Interviewer: The target is a CHY-type domain-containing protein, possibly one domain of it: MARLIGDYEVYGVNVGPETRCAHYKSERDVIALRLGCCEDFFSCHRCHESVTDHESQPWPRERFREPAVLCGVCTTALSVSAYLDAEHTCPACGAEFNPGCRTHYDRYFEGYIE

The starting nanobody, numbered sequentially like the target, is: QVQLVESGGGLVQAGGSLRLSCTASGYISIFNSMAWYRQAPGKERELVAAIYRNGKTRYADSVKGRFTISRDNTKNTVSLQMDSLKPEDTAVYYCNAIDYSVETNKKYKFWGQGTQVTVSS

Folding the sequences together gives this model.
Amino acid sequence: MARLIGDYEVYGVNVGPETRCAHYKSERDVIALRLGCCEDFFSCHRCHESVTDHESQPWPRERFREPAVLCGVCTTALSVSAYLDAEHTCPACGAEFNPGCRTHYDRYFEGYIE
Amino acid sequence: QVQLVESGGGLVQAGGSLRLSCTASGYISIFNSMAWYRQAPGKERELVAAIYRNGKTRYADSVKGRFTISRDNTKNTVSLQMDSLKPEDTAVYYCNAIDYSVETNKKYKFWGQGTQVTVSS
């Protein structure tokens, strides 16, 4: 269950062309996240649980400068550092991201403490 | 030095058409995004249409079906075909371009000087 979005395969359940999925369908649910366990992009943590047979691991903190957050609007892959610094707006295209994703950052980004 | 130069604005009767053009000079890379914004007197500047490096487009709801954005990467030109114009489309239209480096997390945003579009009844 993968969709090619720009240069990246995004895995999940009912993955849309802007990375929305069966779990998160709002207008601002337009990112996919790379996980440390398999280094693949997933529309959300629940998508990973649904389509894989292993425990998720967050993206490693020492790799926060690598591309790990995909903007589904413009298909630019951002580093974790750039995503967090941008405060819910894509620095490449200006699209707004869902701020509610922050409630799950501990699942996506190693060592994140709110 | 990057300069965005708009052309194609003017006065047109309601129901008519205009084509705006914007060419970037002094830039050799393909921008991550190019867009048209507009601002009417007393209102905030608003996005009209955007086109991204990957070819995807986005439109304000008020212009969907009437306006078409396109870009020519070989000439660093973005165009806005505006059909079925309404008096509510009267505004200064601004060309916008964003270049973003993932490696350095640096964003460069460029604006044109604007071109007036006036739609009369």
């Amino acid at each position: 269950m993968a969709r090619l979005i720009g240069d990246y395969e995004v895995y999940g359940v009912n993955v849309g062309p802007e990375t929305r999925c069966a779990h998160y369908k709002s207008e601002r649910d337009v990112i996919a996240l790379r996980l440390g366990c398999c280094e693949d992009f997933f529309s959300c943590h629940r998508c990973h649980e649904s389509v894989t047979d292993h425990e998720s691991q967050p993206w490693p903190r020492e790799r926060f400068r690598e591309p790990a957050v995909l903007c589904g609007v413009c298909t630019t892959a951002l580093s974790v550092s750039a995503y967090l610094d941008a405060e819910h707006t894509c620095p490449a295209c200006g699209a707004e991201f869902n701020p509610g994703c922050r409630t799950h950052y501990d699942r996506y980004f190693e060592g994140y403490i709110e | 030095q990057v300069q965005l130069v708009e052309s194609g604005g003017g006065l047109v009767q309601a129901g008519g058409s205009l084509r705006l053009s914007c060419t970037a000079s002094g830039y050799i890379s393909i921008f991550n995004s190019m867009a048209w914004y507009r601002q009417a007197p007393g209102k905030e500047r608003e996005l009209v249409a955007a086109i991204y490096r990957n070819g995807k487009t986005r439109y304000a709801d008020s212009v969907k079906g009437r306006f078409t954005i396109s870009r020519d990467n070989t000439k660093n030109t973005v165009s806005l075909q505006m059909d079925s114009l309404k008096p509510e489309d009267t505004a200064v239209y601004y060309c916008n371009a964003i270049d973003y480096s993932v490696e350095t997390n640096k964003k460069y945003k460029f604006w044109g000087q604007g071109t007036q579009v006036t739609v009369s009844s």

Designer: All structures and outcomes here are model predictions, with no binding measurements behind them.

Interviewer: Take the binder mutant K56Q+Y100W. What do the original residues touch?

Designer: K56, in CDR2, hydrogen-bonds to the target's backbone at P17 and G72, while Y100, in CDR3, rests against target L78, P91 and A92. The mutant underperforms the start in silico and has no reliable pose. Lost charge or a bulkier ring could be responsible.

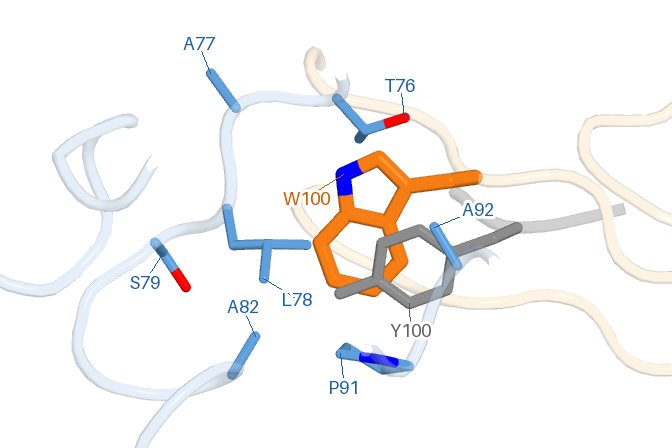
Y100W near target L78, P91 and A92, with the old side chain gray, the new one orange and target residues blue. Throughout, dashed lines are the polar contacts of just the one model drawn; some don't hold up in repeat predictions, and the text doesn't count them.

Interviewer: What about Y52L+K56T?

Designer: Y52, also in CDR2, lies against target V73, C74 and C93, and K56 makes those backbone bonds. The predicted loss is large, with the binder's placement uncertain. Leucine lacks the ring's broad face and threonine lacks lysine's reach, so either may contribute.

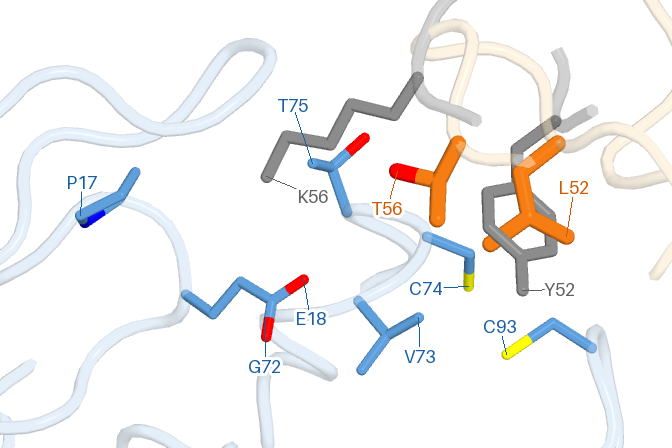
Y52L+K56T with target P17, G72, V73, C74 and C93.

Interviewer: And K107R alone?

Designer: K107, in CDR3, leans on target P91. Predicted affinity rises, making this the best design so far. Arginine keeps the contact, and its flat end may fit the proline ring better.

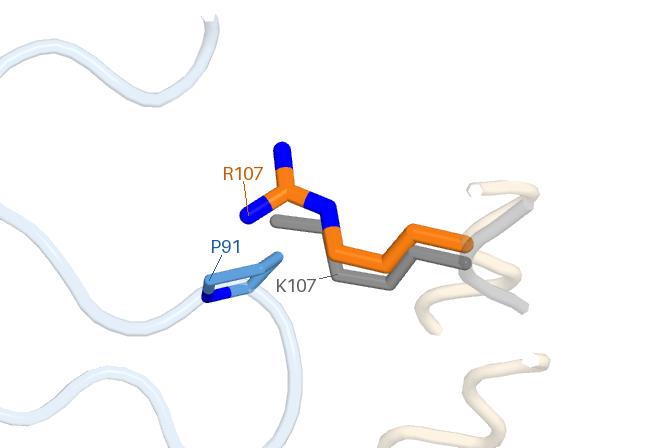
K107R beside target P91.

Interviewer: On that background, what does D99R+V102T do?

Designer: Both sit in CDR3, where D99 has no lasting target contact and V102 grazes target T76 and A77. The effect is predicted to be strongly negative, and no dependable pose emerges. These sparse contacts don't explain it, though the charge reversal might disturb the loop.

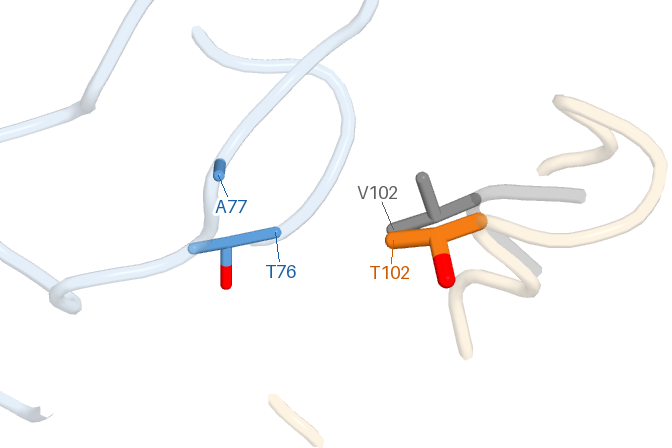
V102T near target T76 and A77.

Interviewer: How about R58K+I98M+Y100F?

Designer: R58, in CDR2, forms a salt bridge with target E18 and touches V73, close to the like-charged R20. In CDR3, I98 meets target A92 and C93, and Y100 covers L78, P91 and A92. This mutant is far inferior by the score and cannot be placed reliably. Conservative swaps can still spoil a fit, but their effects are inseparable here.

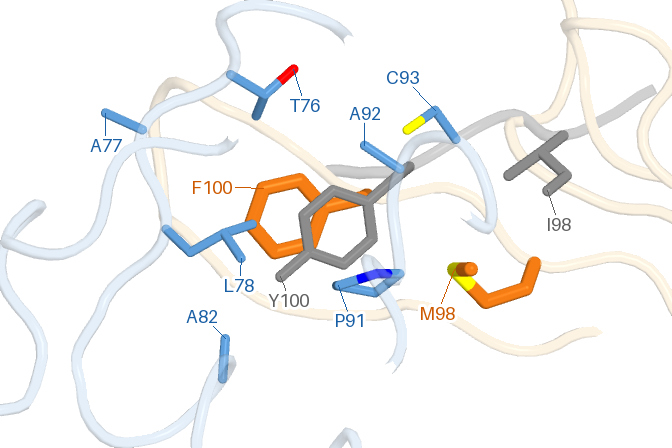
I98M+Y100F with target L78, P91, A92 and C93.

Interviewer: What happens with N105D+R107Y?

Designer: N105, in CDR3, touches target A82, and R107 touches P91. There is a predicted loss against the K107R design. With the pose unresolved, neither the new acid nor the new ring can be singled out.

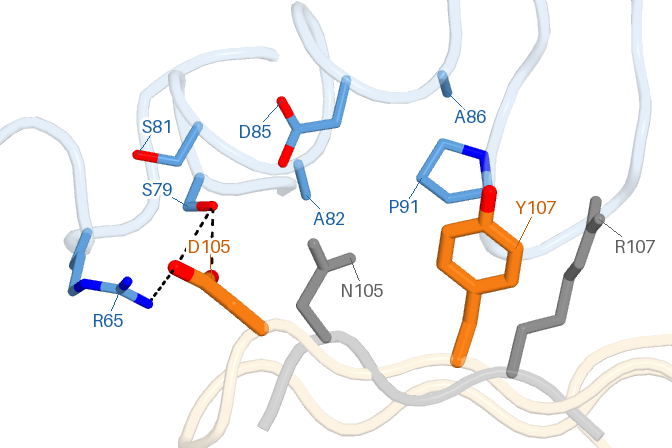
N105D+R107Y near target S79, A82 and P91.

Interviewer: And R58H?

Designer: It replaces the arginine paired with target E18. Predicted affinity falls, and the binding arrangement becomes doubtful. Histidine is shorter and mostly neutral, so it probably cannot maintain the salt bridge.

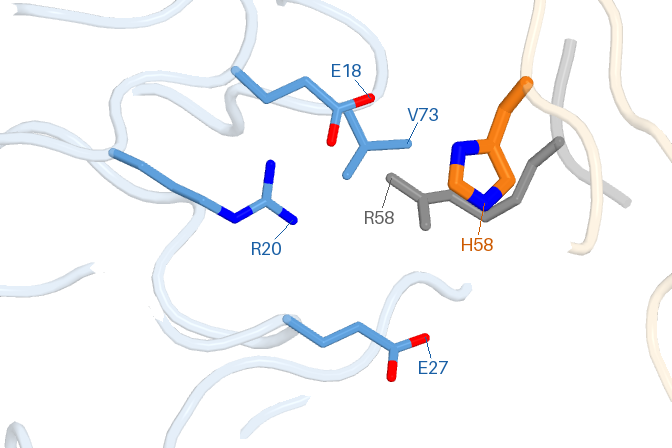
R58H with target E18, R20 and V73.

Interviewer: Suppose the two changes are Y52V+R58H.

Designer: Both original residues contact target V73, with Y52 also covering C74 and C93 and R58 reaching E18. The mutant underperforms badly in silico, without a trustworthy pose. The drop exceeds that of R58H alone, suggesting that valine cannot fill the tyrosine's space.

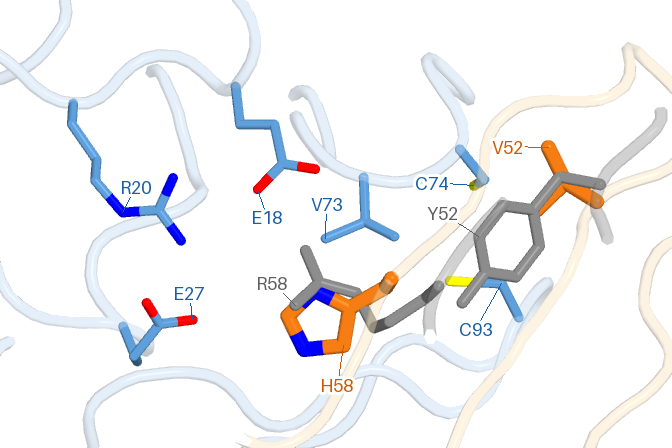
Y52V+R58H with target E18, V73, C74 and C93.

Interviewer: What does I98N do?

Designer: I98 sits against target A92 and C93. The predicted loss is large, and the model settles on no clear pose. A polar amide probably suits this nonpolar contact poorly.

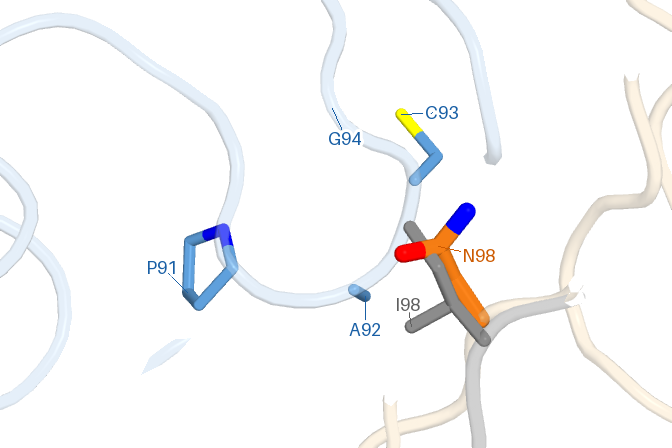
I98N beside target A92 and C93.

Interviewer: Where does S33A+N105E land?

Designer: S33, in CDR1, contacts target C93, and N105 contacts A82. The pair is superior by the score and joins K107R in the best design so far. A33 keeps its contact, while E105 hydrogen-bonds to target S79. Binder N54 trades its bond to target T75 for one to the V73 backbone, and binder Y52 loses touch with C74. Alanine's nonpolar character or glutamate's reach could be helping.

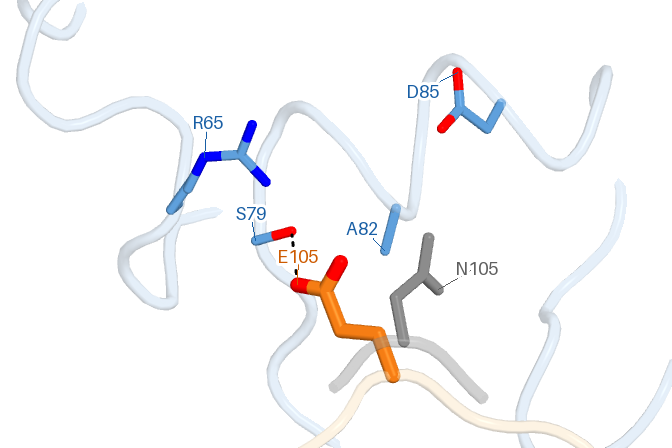
N105E near target R65, S79 and A82.

Interviewer: From there, what about E105D?

Designer: This shortens the side chain bonded to target S79 by one carbon. Predicted affinity falls sharply. Aspartate still bonds to S79 and also touches A82, so the contacts don't explain the drop. Length seems to matter, since the charge is unchanged.

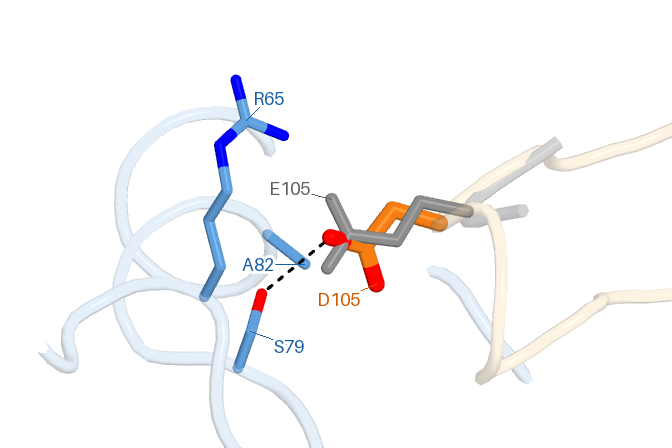
E105D with target R65, S79 and A82.

Interviewer: And A33D+Y100H+R107Y?

Designer: A33 touches target C93, and Y100 spans L78, P91 and A92. R107 both rests on P91 and hydrogen-bonds to its backbone. The predicted effect is strongly negative, leaving no credible pose. A charge against C93, a more polar ring and the missing arginine are all plausible causes.

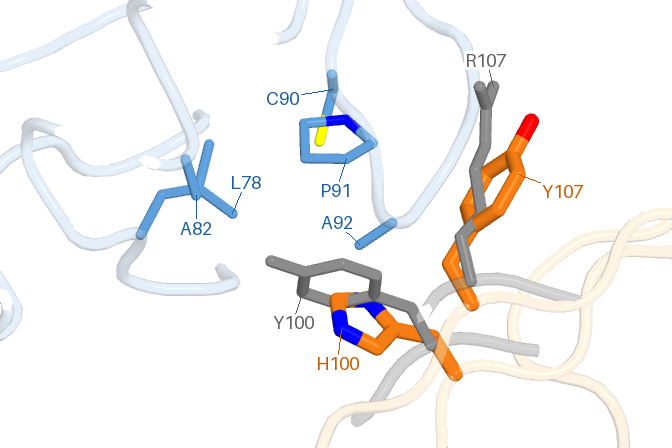
Y100H+R107Y laid onto the earlier design's pose, with target L78, P91 and A92.

Interviewer: How does A33P+R58F+R107Y compare?

Designer: The original residues engage target C93, E18 and P91, respectively. It is far inferior by the score, and its position on the target is unclear. Phenylalanine cannot form a salt bridge, and proline may strain the backbone, but neither is tested alone.

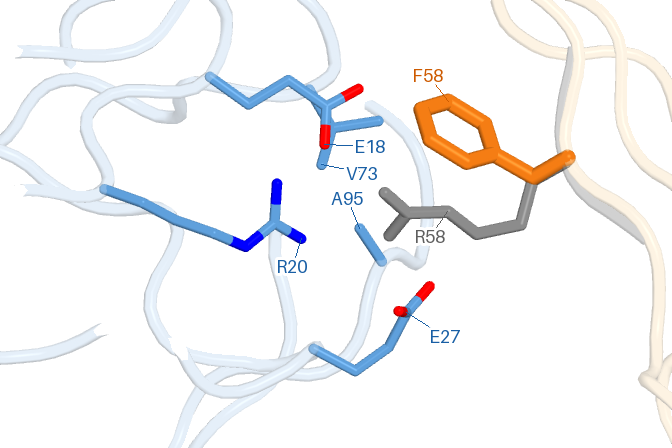
R58F laid onto the earlier design's pose, with target E18, R20 and V73.

Interviewer: What about R58N+E105N+R107L?

Designer: These remove the charged residues facing target E18, S79 and P91. The result is a large predicted loss, with a different pose. N58 only brushes target G94. N105 bonds to the R65 backbone, touches P67 and bonds through its own backbone to S79, while L107 lies against D85 and P91. The new contacts apparently cannot replace the old ones.

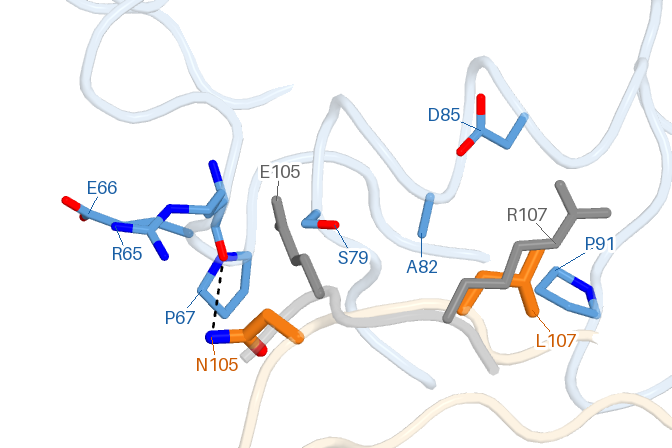
E105N+R107L with target R65, P67, S79, D85 and P91, the old binder laid onto the new pose.

Interviewer: And A33Y+K56V+V102Y?

Designer: A33 meets target C93, and V102 skims T76 and A77. K56 now has a salt bridge with target E18 and a bond to the G72 backbone. The mutant underperforms by a wide margin in silico and yields no convincing pose. Valine cannot make lysine's polar contacts, and the tyrosines may crowd the interface.

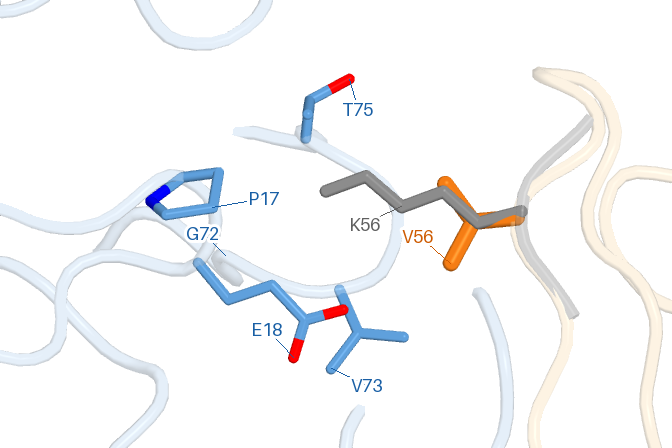
K56V laid onto the earlier design's pose, with target P17, E18 and G72.

Interviewer: What comes of K56R+T57I+K109E?

Designer: K56 engages target E18 and G72, whereas T57 in CDR2 and K109 in CDR3 have no persistent target contacts. This brings a predicted gain, and all three enter the best design so far. R56 bonds to the target backbone at P17 and G72, and binder N54 regains its bond to T75. Arginine's multiple hydrogen-bond donors may suit those carbonyls, although I57 and E109, still without steady contacts, could help indirectly.

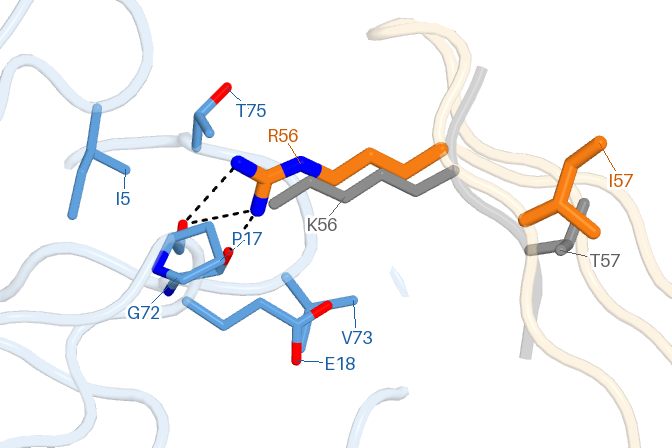
K56R+T57I near target P17, E18 and G72.

Interviewer: On that design, what does A33F+R107M do?

Designer: A33 adjoins target C93, and R107 holds P91 through packing and a hydrogen bond. Predicted affinity falls steeply, with no well-defined pose. Phenylalanine may be too large, and methionine's side chain cannot donate that bond.

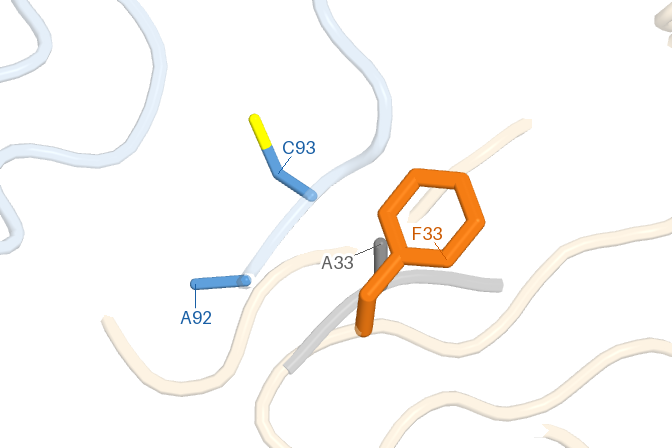
A33F beside target A92 and C93.

Interviewer: And I98K?

Designer: I98 rests on target C93. The predicted effect is negative. Lysine touches C93 and G94, and binder N32 gains a bond to the A92 backbone, but binder N54 loses its contacts with C74 and T75. As with asparagine, a polar group here seems to unsettle the fit.

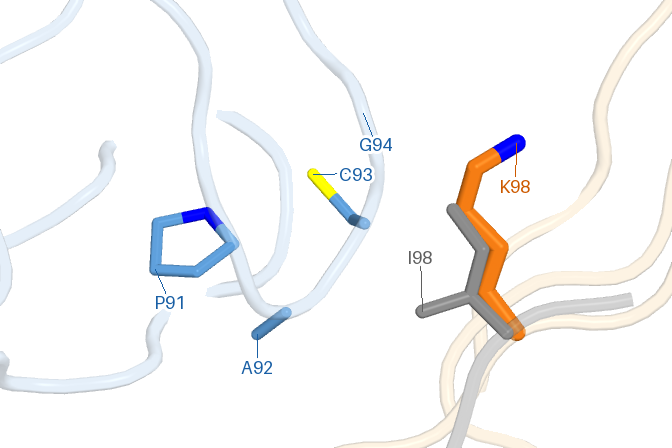
I98K with target A92, C93 and G94.

Interviewer: Which design is best overall?

Designer: The one carrying S33A+K56R+T57I+N105E+K107R+K109E. It is far superior to the start by the score, though confidence in its predicted interface is only moderate. Its sequence is: QVQLVESGGGLVQAGGSLRLSCTASGYISIFNAMAWYRQAPGKERELVAAIYRNGRIRYADSVKGRFTISRDNTKNTVSLQMDSLKPEDTAVYYCNAIDYSVETEKRYEFWGQGTQVTVSS

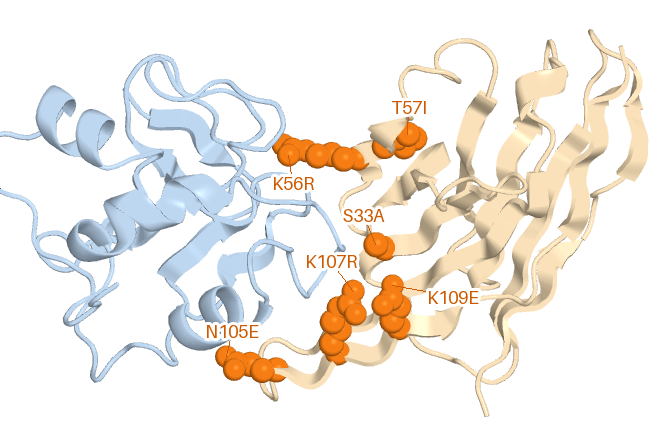
The final complex, with the target pale blue, the binder pale orange and side chains that differ from the start as orange spheres.

Interviewer: So what does this target want from a binder?

Designer: The predictions favor nonpolar packing surrounded by long, charged side chains. Binder A33, Y52 and I98 gather on target C93, with Y52 also covering V73, while Y100 spans L78, P91 and A92. That suggests a small residue at 33, a hydrophobic one at 98 and tyrosines at 52 and 100.

Around them, binder N54 hydrogen-bonds along target V73 to T75, R56 bonds to the P17 and G72 backbone, and R58 pairs with E18. Binder E105 bonds to target S79 and, in this design, forms a salt bridge with R65, while R107 holds P91.

The predictions argue against polar residues at binder position 98, histidine at 58 and aspartate at 105. They also disfavor bulk or charge at 33, smaller residues at 52 and loss of the positive charge at 56 or 107, though that evidence comes only from combined mutations.